# Minibinder designs against a Plasmodium SNARE protein

Target, a SNARE protein from Plasmodium: MIEEENNTVHMEELERLVKNLPNQFNEKSSKCNNNLTSNISQEFYDEKKRAVTDILNKEKKKAYDDIENIKNYVLKNINIINEKNEGIRKQTDILNNERKQNLTCIINLENKIEIIKRMIM

Starting minibinder: MSRRRRRSREEEQEEKLEEFDEILEEFEEDLEELVDEALEVLDELPEDDDLSDEAWDPAPRKLRRLIRKVRRRIRKYHRRARRVARRNR

Structure prediction before any mutation:
């Protein structure tokens, strides 16, 4: 339910970072004296590369976890259903045993009635 | 319809869980490729022209396209996972 909002937050952060790259580079360049600032450019580049990688990996992990949470919810429901089916199976077994006992009693009574009928006749 | 009734509930539950594992595996591979693409775009940034602001303009567009692609793929896998979850209620 909130998973799309969370994905939007990380991706919005990434979009802002990417959009501001040119301005942030200009800001760093102007603080250094001019000429060859290749060491500063490389440090800036490496820092932004790490930042993009970190945000993307956070987004990947969050999206992975969201899918896994959906799976775990389904697994929880499967376990609940299996527990209920086990209970129904046990109840069915009890009822079948009661039917068997009742049938045995009926057969015994029928036999006694038949014996009594033969004695009267 | 009669074939669905022929499969046991246990077989349907197992198939469902296997589909989630397939989604997670495909998601991991797909997203790794997209992250690698983003890093490749970033590796290209300083090589052509470090001296001007306009050297950076193509990279933000490439990265924004890639970001939209990542978003679309995440939504695709989320929709697929939700469809599997809803199947057979």
């Amino acid at each position: 339910m909130i998973e799309e909002e969370n994905n939007t937050v990380h991706m919005e952060e990434l979009e802002r970072l990417v959009k501001n790259l040119p301005n942030q580079f200009n800001e760093k360049s102007s603080k250094c004296n001019n000429n060859l600032t290749s060491n500063i450019s490389q440090e800036f580049y490496d820092e932004k590369k790490r930042a993009v990688t970190d945000i993307l990996n956070k987004e990947k992990k969050k999206a992975y976890d969201d899918i896994e949470n959906i799976k775990n919810y389904v697994l929880k429901n499967i376990n609940i259903i299996n527990e209920k089916n086990e209970g129904i199976r046990k109840q069915t077994d009890i009822l079948n045993n009661e039917r068997k006992q009742n049938l045995t009693c009926i057969i015994n009574l029928e036999n006694k009635i038949e014996i009594i009928k033969r004695m009267i006749m | 319809m009669s074939r669905r009734r022929r499969r046991s509930r246990e077989e349907e539950q197992e198939e469902k869980l296997e589909e989630f594992d397939e989604i997670l595996e495909e998601f991991e591979e797909d997203l790794e490729e997209l992250v690698d693409e983003a890093l490749e775009v970033l590796d290209e940034l300083p090589e052509d022209d470090d001296l001007s602001d306009e050297a950076w303009d193509p990279a933000p567009r490439k990265l924004r396209r890639l970001i939209r692609k990542v978003r679309r793929r995440i939504r695709k896998y989320h929709r697929r996972a939700r469809r599997v979850a809803r199947r057979n209620r």

All structures and outcomes here are computed predictions, not experimental measurements.

## The central contacts of the two binder helices

The first design is Leu24Lys, in binder helix 1, where the leucine rests against target Tyr64 and Ile67. The variant probably binds far less strongly than the starting design, which remains the current lead. No reliable complex emerges, possibly because lysine brings a charge into a hydrophobic contact.

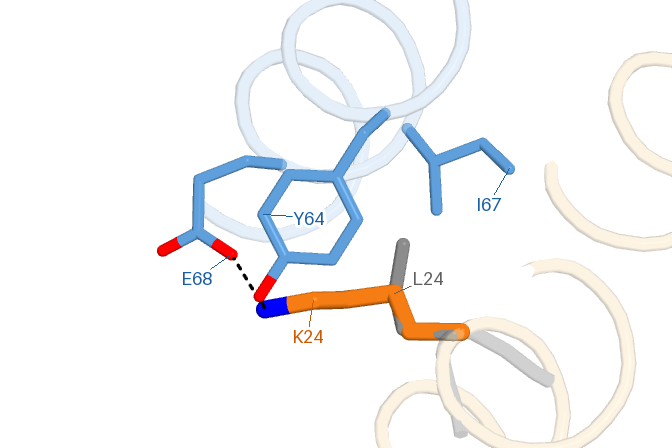
Leu24Lys near target Tyr64, Ile67 and Glu68, with the old side chain gray, the new one orange and target residues blue. Here and below, any dashes link polar atoms that lie close in one sampled model; a bond that most other predictions lack is treated as absent in the text.

Asp21Ser changes a helix 1 aspartate that forms a salt bridge with target Lys71. Think of it as a large downgrade to predicted binding. The variant's position on the target is uncertain. Serine is short and neutral, so losing the charge pair is a plausible cause.

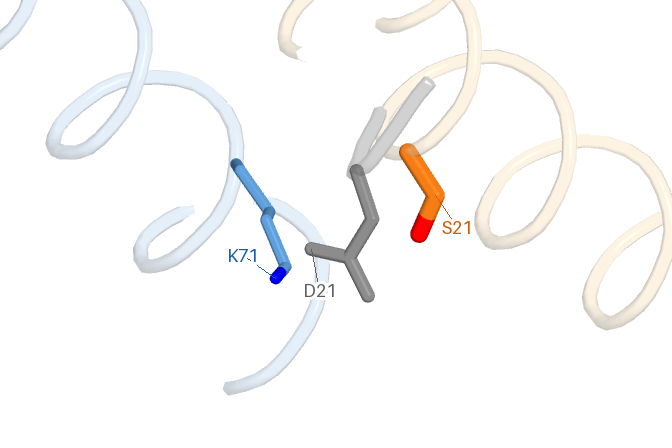
Asp21Ser beside target Lys71.

In binder helix 2, Ile74Trp replaces a side chain lying against target Glu59 and Ala63. Predicted affinity falls far below that of the current lead, and no convincing binding arrangement is found. The indole ring may be too bulky for a spot so close to the target helix.

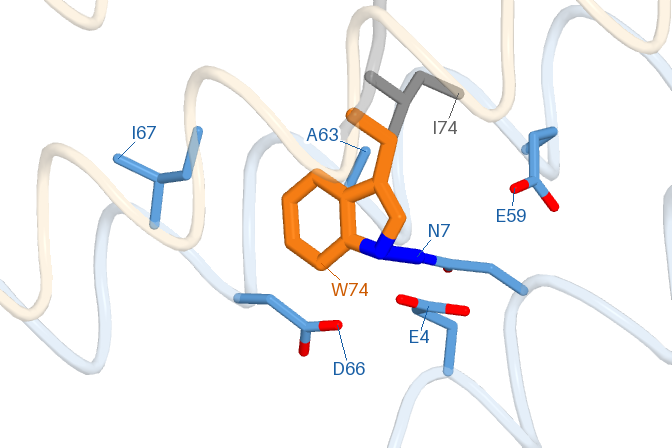
Ile74Trp with target Glu59, Ala63, Asp66 and Ile67 among its neighbors.

Val70Ile lengthens a helix 2 residue that contacts target Met11. Bearing this substitution, the binder is predicted to bind more strongly, and it becomes the current lead. Ile70 only grazes target Met11 and Leu56. Elsewhere, binder Leu39 gains contact with target Thr53, while binder Glu28 loses its salt bridge to target Lys60 and binder Trp56 loses contact with target Leu21 and Phe44. These changes do not readily explain the gain.

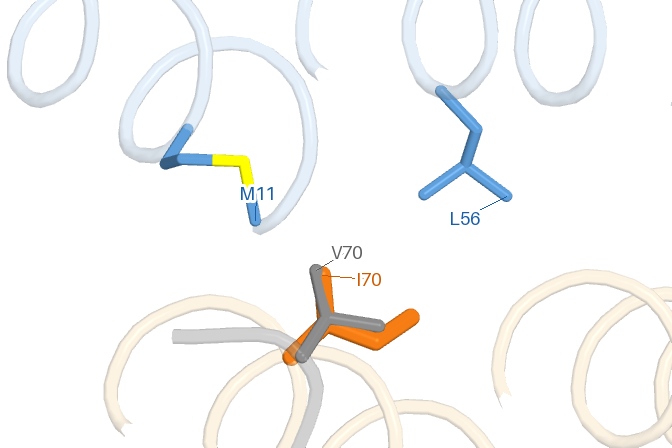
Val70Ile with target Met11 and Leu56.

## Helix 1 opposite target Lys71

Leu17Tyr alters a binder leucine that, in the current lead, nestles among target Lys71, Leu75 and Ile78. The resulting complex is likely much looser, and it cannot be modelled with confidence. A rigid ring with a polar tip may fit poorly where a compact aliphatic side chain sits.

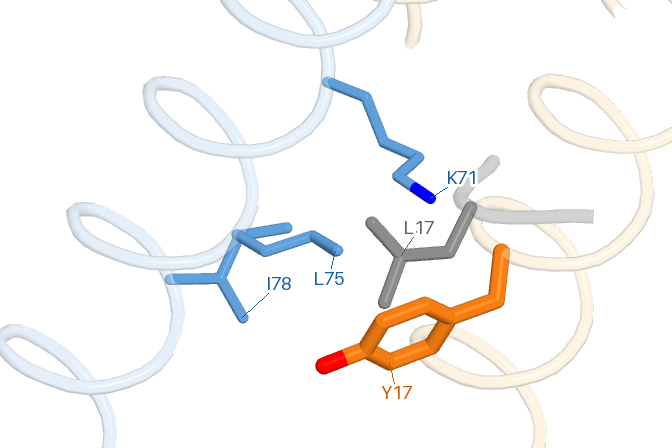
Leu17Tyr with target Lys71, Leu75 and Ile78.

Leu17Ile exchanges the same leucine, with the same partners, for its isomer. This variant probably binds about as strongly as the current lead and is not carried forward. Ile17 keeps only the contact with target Leu75. Taken with the tyrosine result, this suggests that modest size and aliphatic character matter more here than preserving every contact.

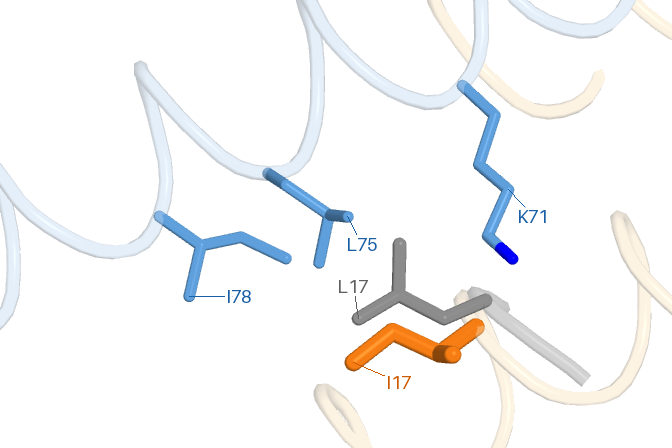
Leu17Ile with target Lys71, Leu75 and Ile78.

Phe20Arg replaces the binder ring that lies across target Ile70, Lys71 and Val74. It amounts to a major downgrade in predicted binding, with no dependable placement on the target. Arginine probably covers this hydrophobic patch poorly, and its positive charge may be repelled by target Lys71.

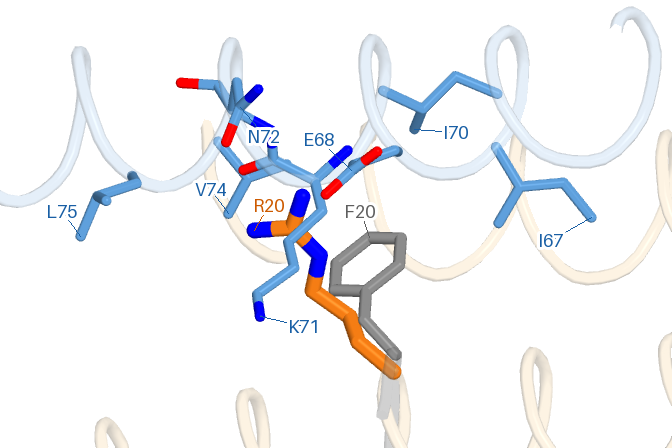
Phe20Arg, with the variant laid onto the earlier design's pose, near target Ile70, Lys71 and Val74.

## Helix 2 and the connecting loop

Arg71Met changes a helix 2 arginine that touches target Met11 and forms a salt bridge with target Glu15. Predicted affinity is roughly retained, and the current lead stays. Met71 keeps the contact with target Met11 without the salt bridge, while binder Trp56 picks up target Tyr45. The exchange suggests that this charge pair is dispensable when nonpolar contact is preserved.

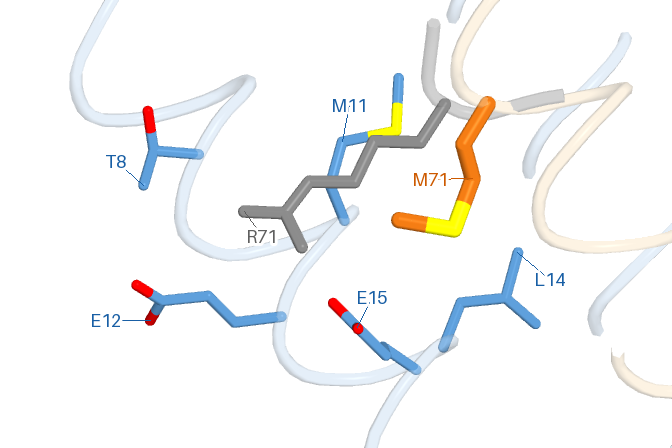
Arg71Met near target Met11, Glu12 and Glu15.

Asp50Glu lengthens a binder loop residue that has no consistent partner on the target. With this substitution, the binder is expected to bind with essentially unchanged strength, so Asp50 is kept. Glu50 finds no steady partner either, which probably accounts for the neutral result. Elsewhere, binder Trp56 gains contact with target Tyr45, and binder Asp43 loses its salt bridge to target Lys49.

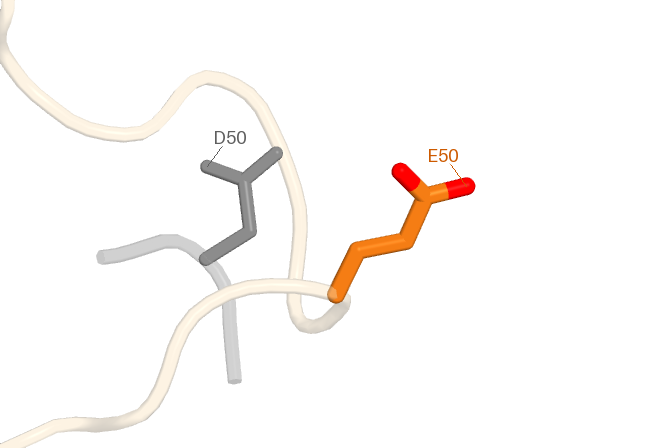
Asp50Glu, with the old binder laid onto the new pose and no target residue close enough to draw.

Ala81Phe enlarges a helix 2 alanine that sits against target Ile67. The complex is likely far looser than with the current lead, and the prediction settles on no trustworthy structure. Although phenylalanine suits hydrophobic surfaces in general, the helices may approach too closely here to admit a ring.

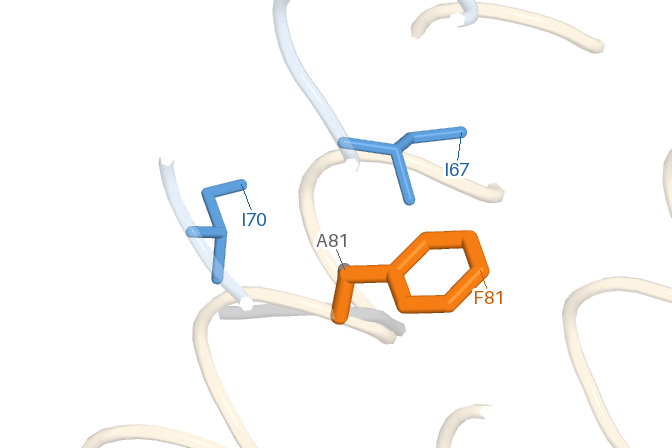
Ala81Phe beside target Ile67 and Ile70.

Ala85Pro lies near the end of binder helix 2, where the alanine just brushes target Ile70 and Val74. The variant probably binds much less strongly, and its bound arrangement is unresolved. Since the original contact is so light, the backbone is the likelier cause: proline lacks the amide hydrogen needed for helical hydrogen bonding and can kink a helix.

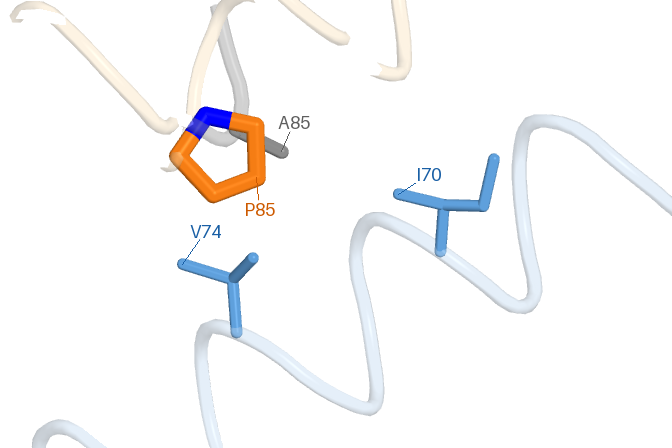
Ala85Pro near target Ile70 and Val74.

Ile67Asp replaces the binder's own Ile67, in helix 2, which contacts target Leu14. Think of this as a steep downgrade to predicted binding. No credible complex is obtained. A carboxylate is costly to bury against leucine, and the nearby target Glu15 and Glu59 may also repel it.

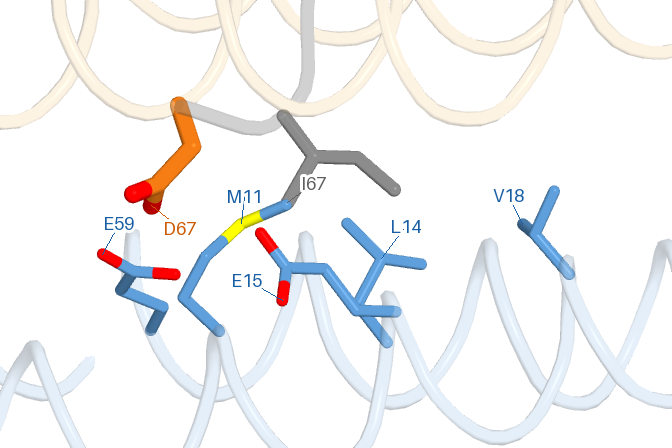
Ile67Asp near target Met11, Leu14, Glu15, Val18 and Glu59.

## The surface around target Ala63 and Tyr64

The next design combines Phe27Tyr and Ile67Val. Binder Phe27, in helix 1, lies against target Ala63, Tyr64 and Ile67, while binder Ile67 meets target Leu14. Predicted affinity is greatly diminished relative to the current lead, and the pair yields no reliable bound structure. The added hydroxyl could be awkward to bury, or the shorter valine could leave a gap, but neither substitution is tried alone, so their effects cannot be separated.

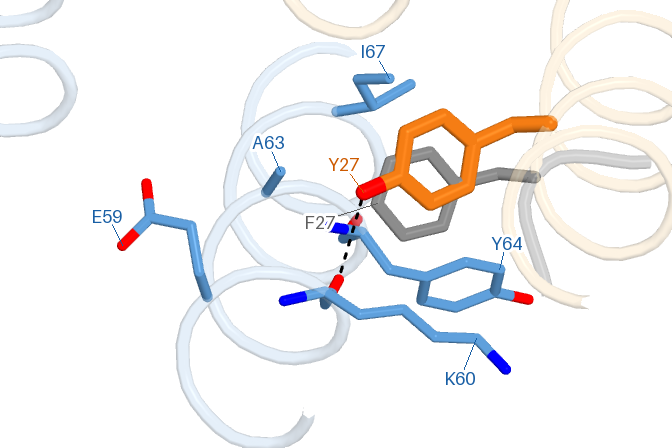
Phe27Tyr with target Lys60, Ala63, Tyr64 and Ile67 among its neighbors.

Leu24Tyr returns to the binder leucine that contacts target Tyr64 and Ile67. Bearing this substitution, the binder is predicted to bind far less strongly, with no well-defined position on the target. Both lysine and tyrosine reach farther than leucine and end in polar groups, so this site appears to favor a compact, nonpolar side chain.

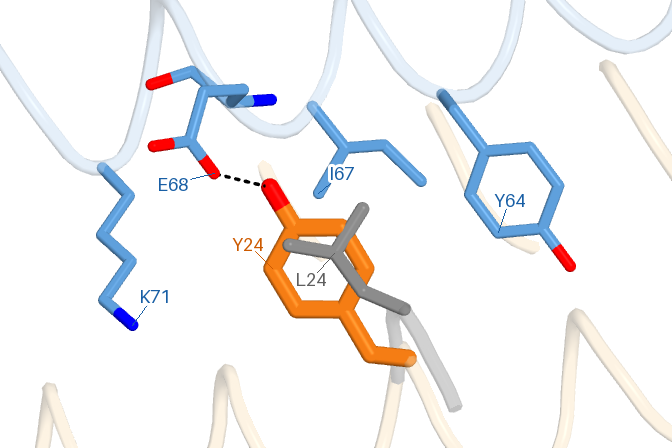
Leu24Tyr with target Tyr64, Ile67, Glu68 and Lys71.

Glu28Leu changes a helix 1 glutamate that, in the current lead, makes only glancing contact with target Lys60 and Tyr64. The complex is likely much looser, and its geometry is uncertain. Such faint contacts do not explain so large a loss, though a negative charge near target Lys60 may help even without a steady salt bridge.

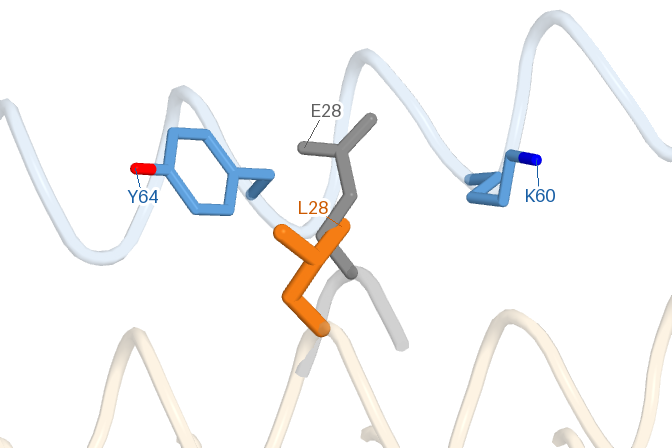
Glu28Leu near target Lys60 and Tyr64.

Ile74Val shortens the helix 2 isoleucine, which in the current lead rests on target Ala63. The variant probably binds far less strongly, and no dependable complex is predicted. With both the larger tryptophan and the smaller valine faring badly, this position seems to need a close match in size.

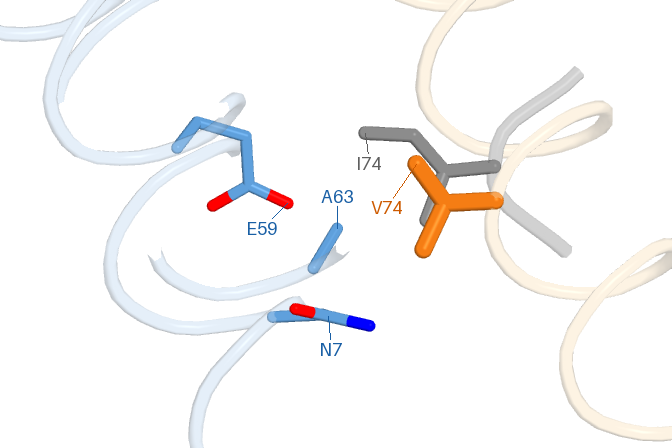
Ile74Val near target Asn7, Glu59 and Ala63.

His78Lys replaces a helix 2 histidine that hydrogen bonds to the backbone of target Ala63 and lies against target Ala63, Asp66 and Ile67. Think of it as an upgrade to predicted binding, and this design becomes the current lead. Lys78 gives up the hydrogen bond and the contact with target Ile67, but stays against Ala63 and Asp66 and forms a salt bridge with the latter. Binder Glu28 also settles against target Tyr64, and binder Trp56 regains target Leu21. The new charge pair is a plausible source of the gain, especially with the acidic target Glu3 and Glu4 nearby.

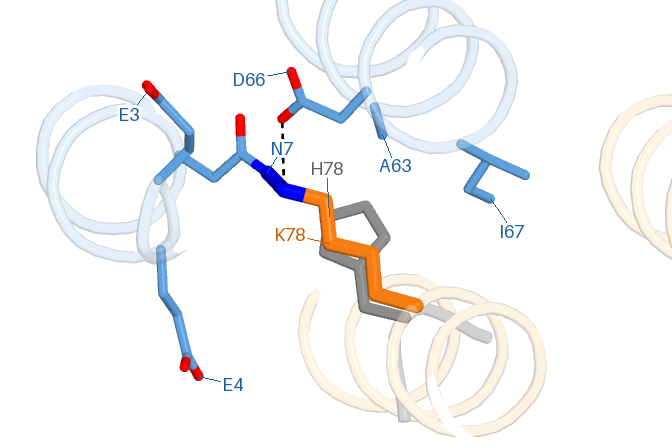
His78Lys near target Glu3, Glu4, Ala63, Asp66 and Ile67.

## The helix ends flanking the loop

Leu42Phe and Pro60Val are made together. Binder Leu42, near the end of helix 1, contacts target Lys49 and Val52 and makes a backbone hydrogen bond to target Tyr45. Binder Pro60, early in helix 2, touches target Pro22. Predicted affinity improves over the current lead, and both substitutions are kept.

Phe42 loses the hydrogen bond but spreads across target Leu21, Tyr45, Lys48, Lys49 and Val52, while Val60 stays against target Pro22. Binder Phe27, Val35 and Leu39 gain contacts with target Lys60, Leu56 and Val52, respectively. Binder Leu39 leaves target Thr53, binder Arg64 leaves target Val18, and binder Arg71 loses a salt bridge to target Glu12. The ring may fill a roomy site, and removing proline may steady helix 2, but the gain can only be assigned to the pair.

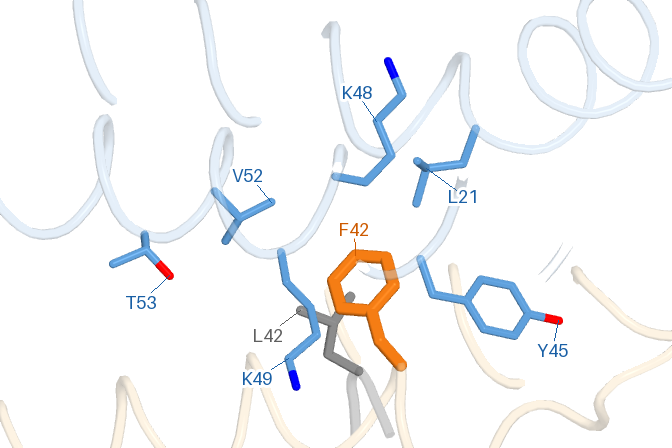
Leu42Phe among target Leu21, Tyr45, Lys48, Lys49, Val52 and Thr53.

## The resulting interface

The best design carries Leu42Phe, Pro60Val, Val70Ile and His78Lys. It is predicted to bind far more strongly than the starting design, with a confidently modelled interface.

Final sequence: MSRRRRRSREEEQEEKLEEFDEILEEFEEDLEELVDEALEVFDELPEDDDLSDEAWDPAVRKLRRLIRKIRRRIRKYKRRARRVARRNR

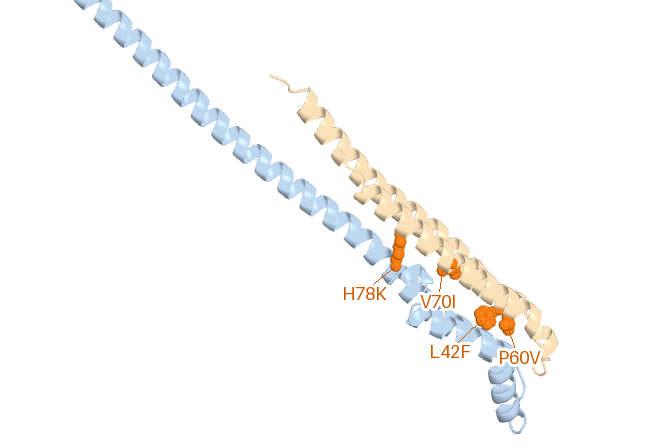
The whole final complex, with the target pale blue, the binder pale orange and side chains that differ from the start as orange spheres.

Along binder helix 1, the predictions favor a hydrophobic stripe facing the target from Lys60 to Ile78: leucine or isoleucine at 17, phenylalanine at 20 and leucine at 24. Phe27 continues the stripe, though it is never varied alone. Acidic residues are favored alongside it, with binder Asp21 pairing with target Lys71 and binder Glu28 lying near target Lys60.

Along binder helix 2, they favor isoleucine at 67 against target Met11, Leu14 and Val18, isoleucine at 70, and isoleucine at 74 against target Ala63. Lysine at 78 complements target Asp66, and a small alanine at 81 fits against target Ile67. Near the loop, binder Phe42 and Val60 are favored as a pair, while binder Trp56, never substituted, covers the patch around target Phe25 and Phe44. Binder position 71 accepts arginine or methionine, and position 50 accepts either acidic residue.

The predictions argue against charges at binder positions 20, 24 and 67, aromatic rings at 17, 24, 74 and 81, trimming position 74 to valine, removing the acids at 21 and 28, and proline at 85.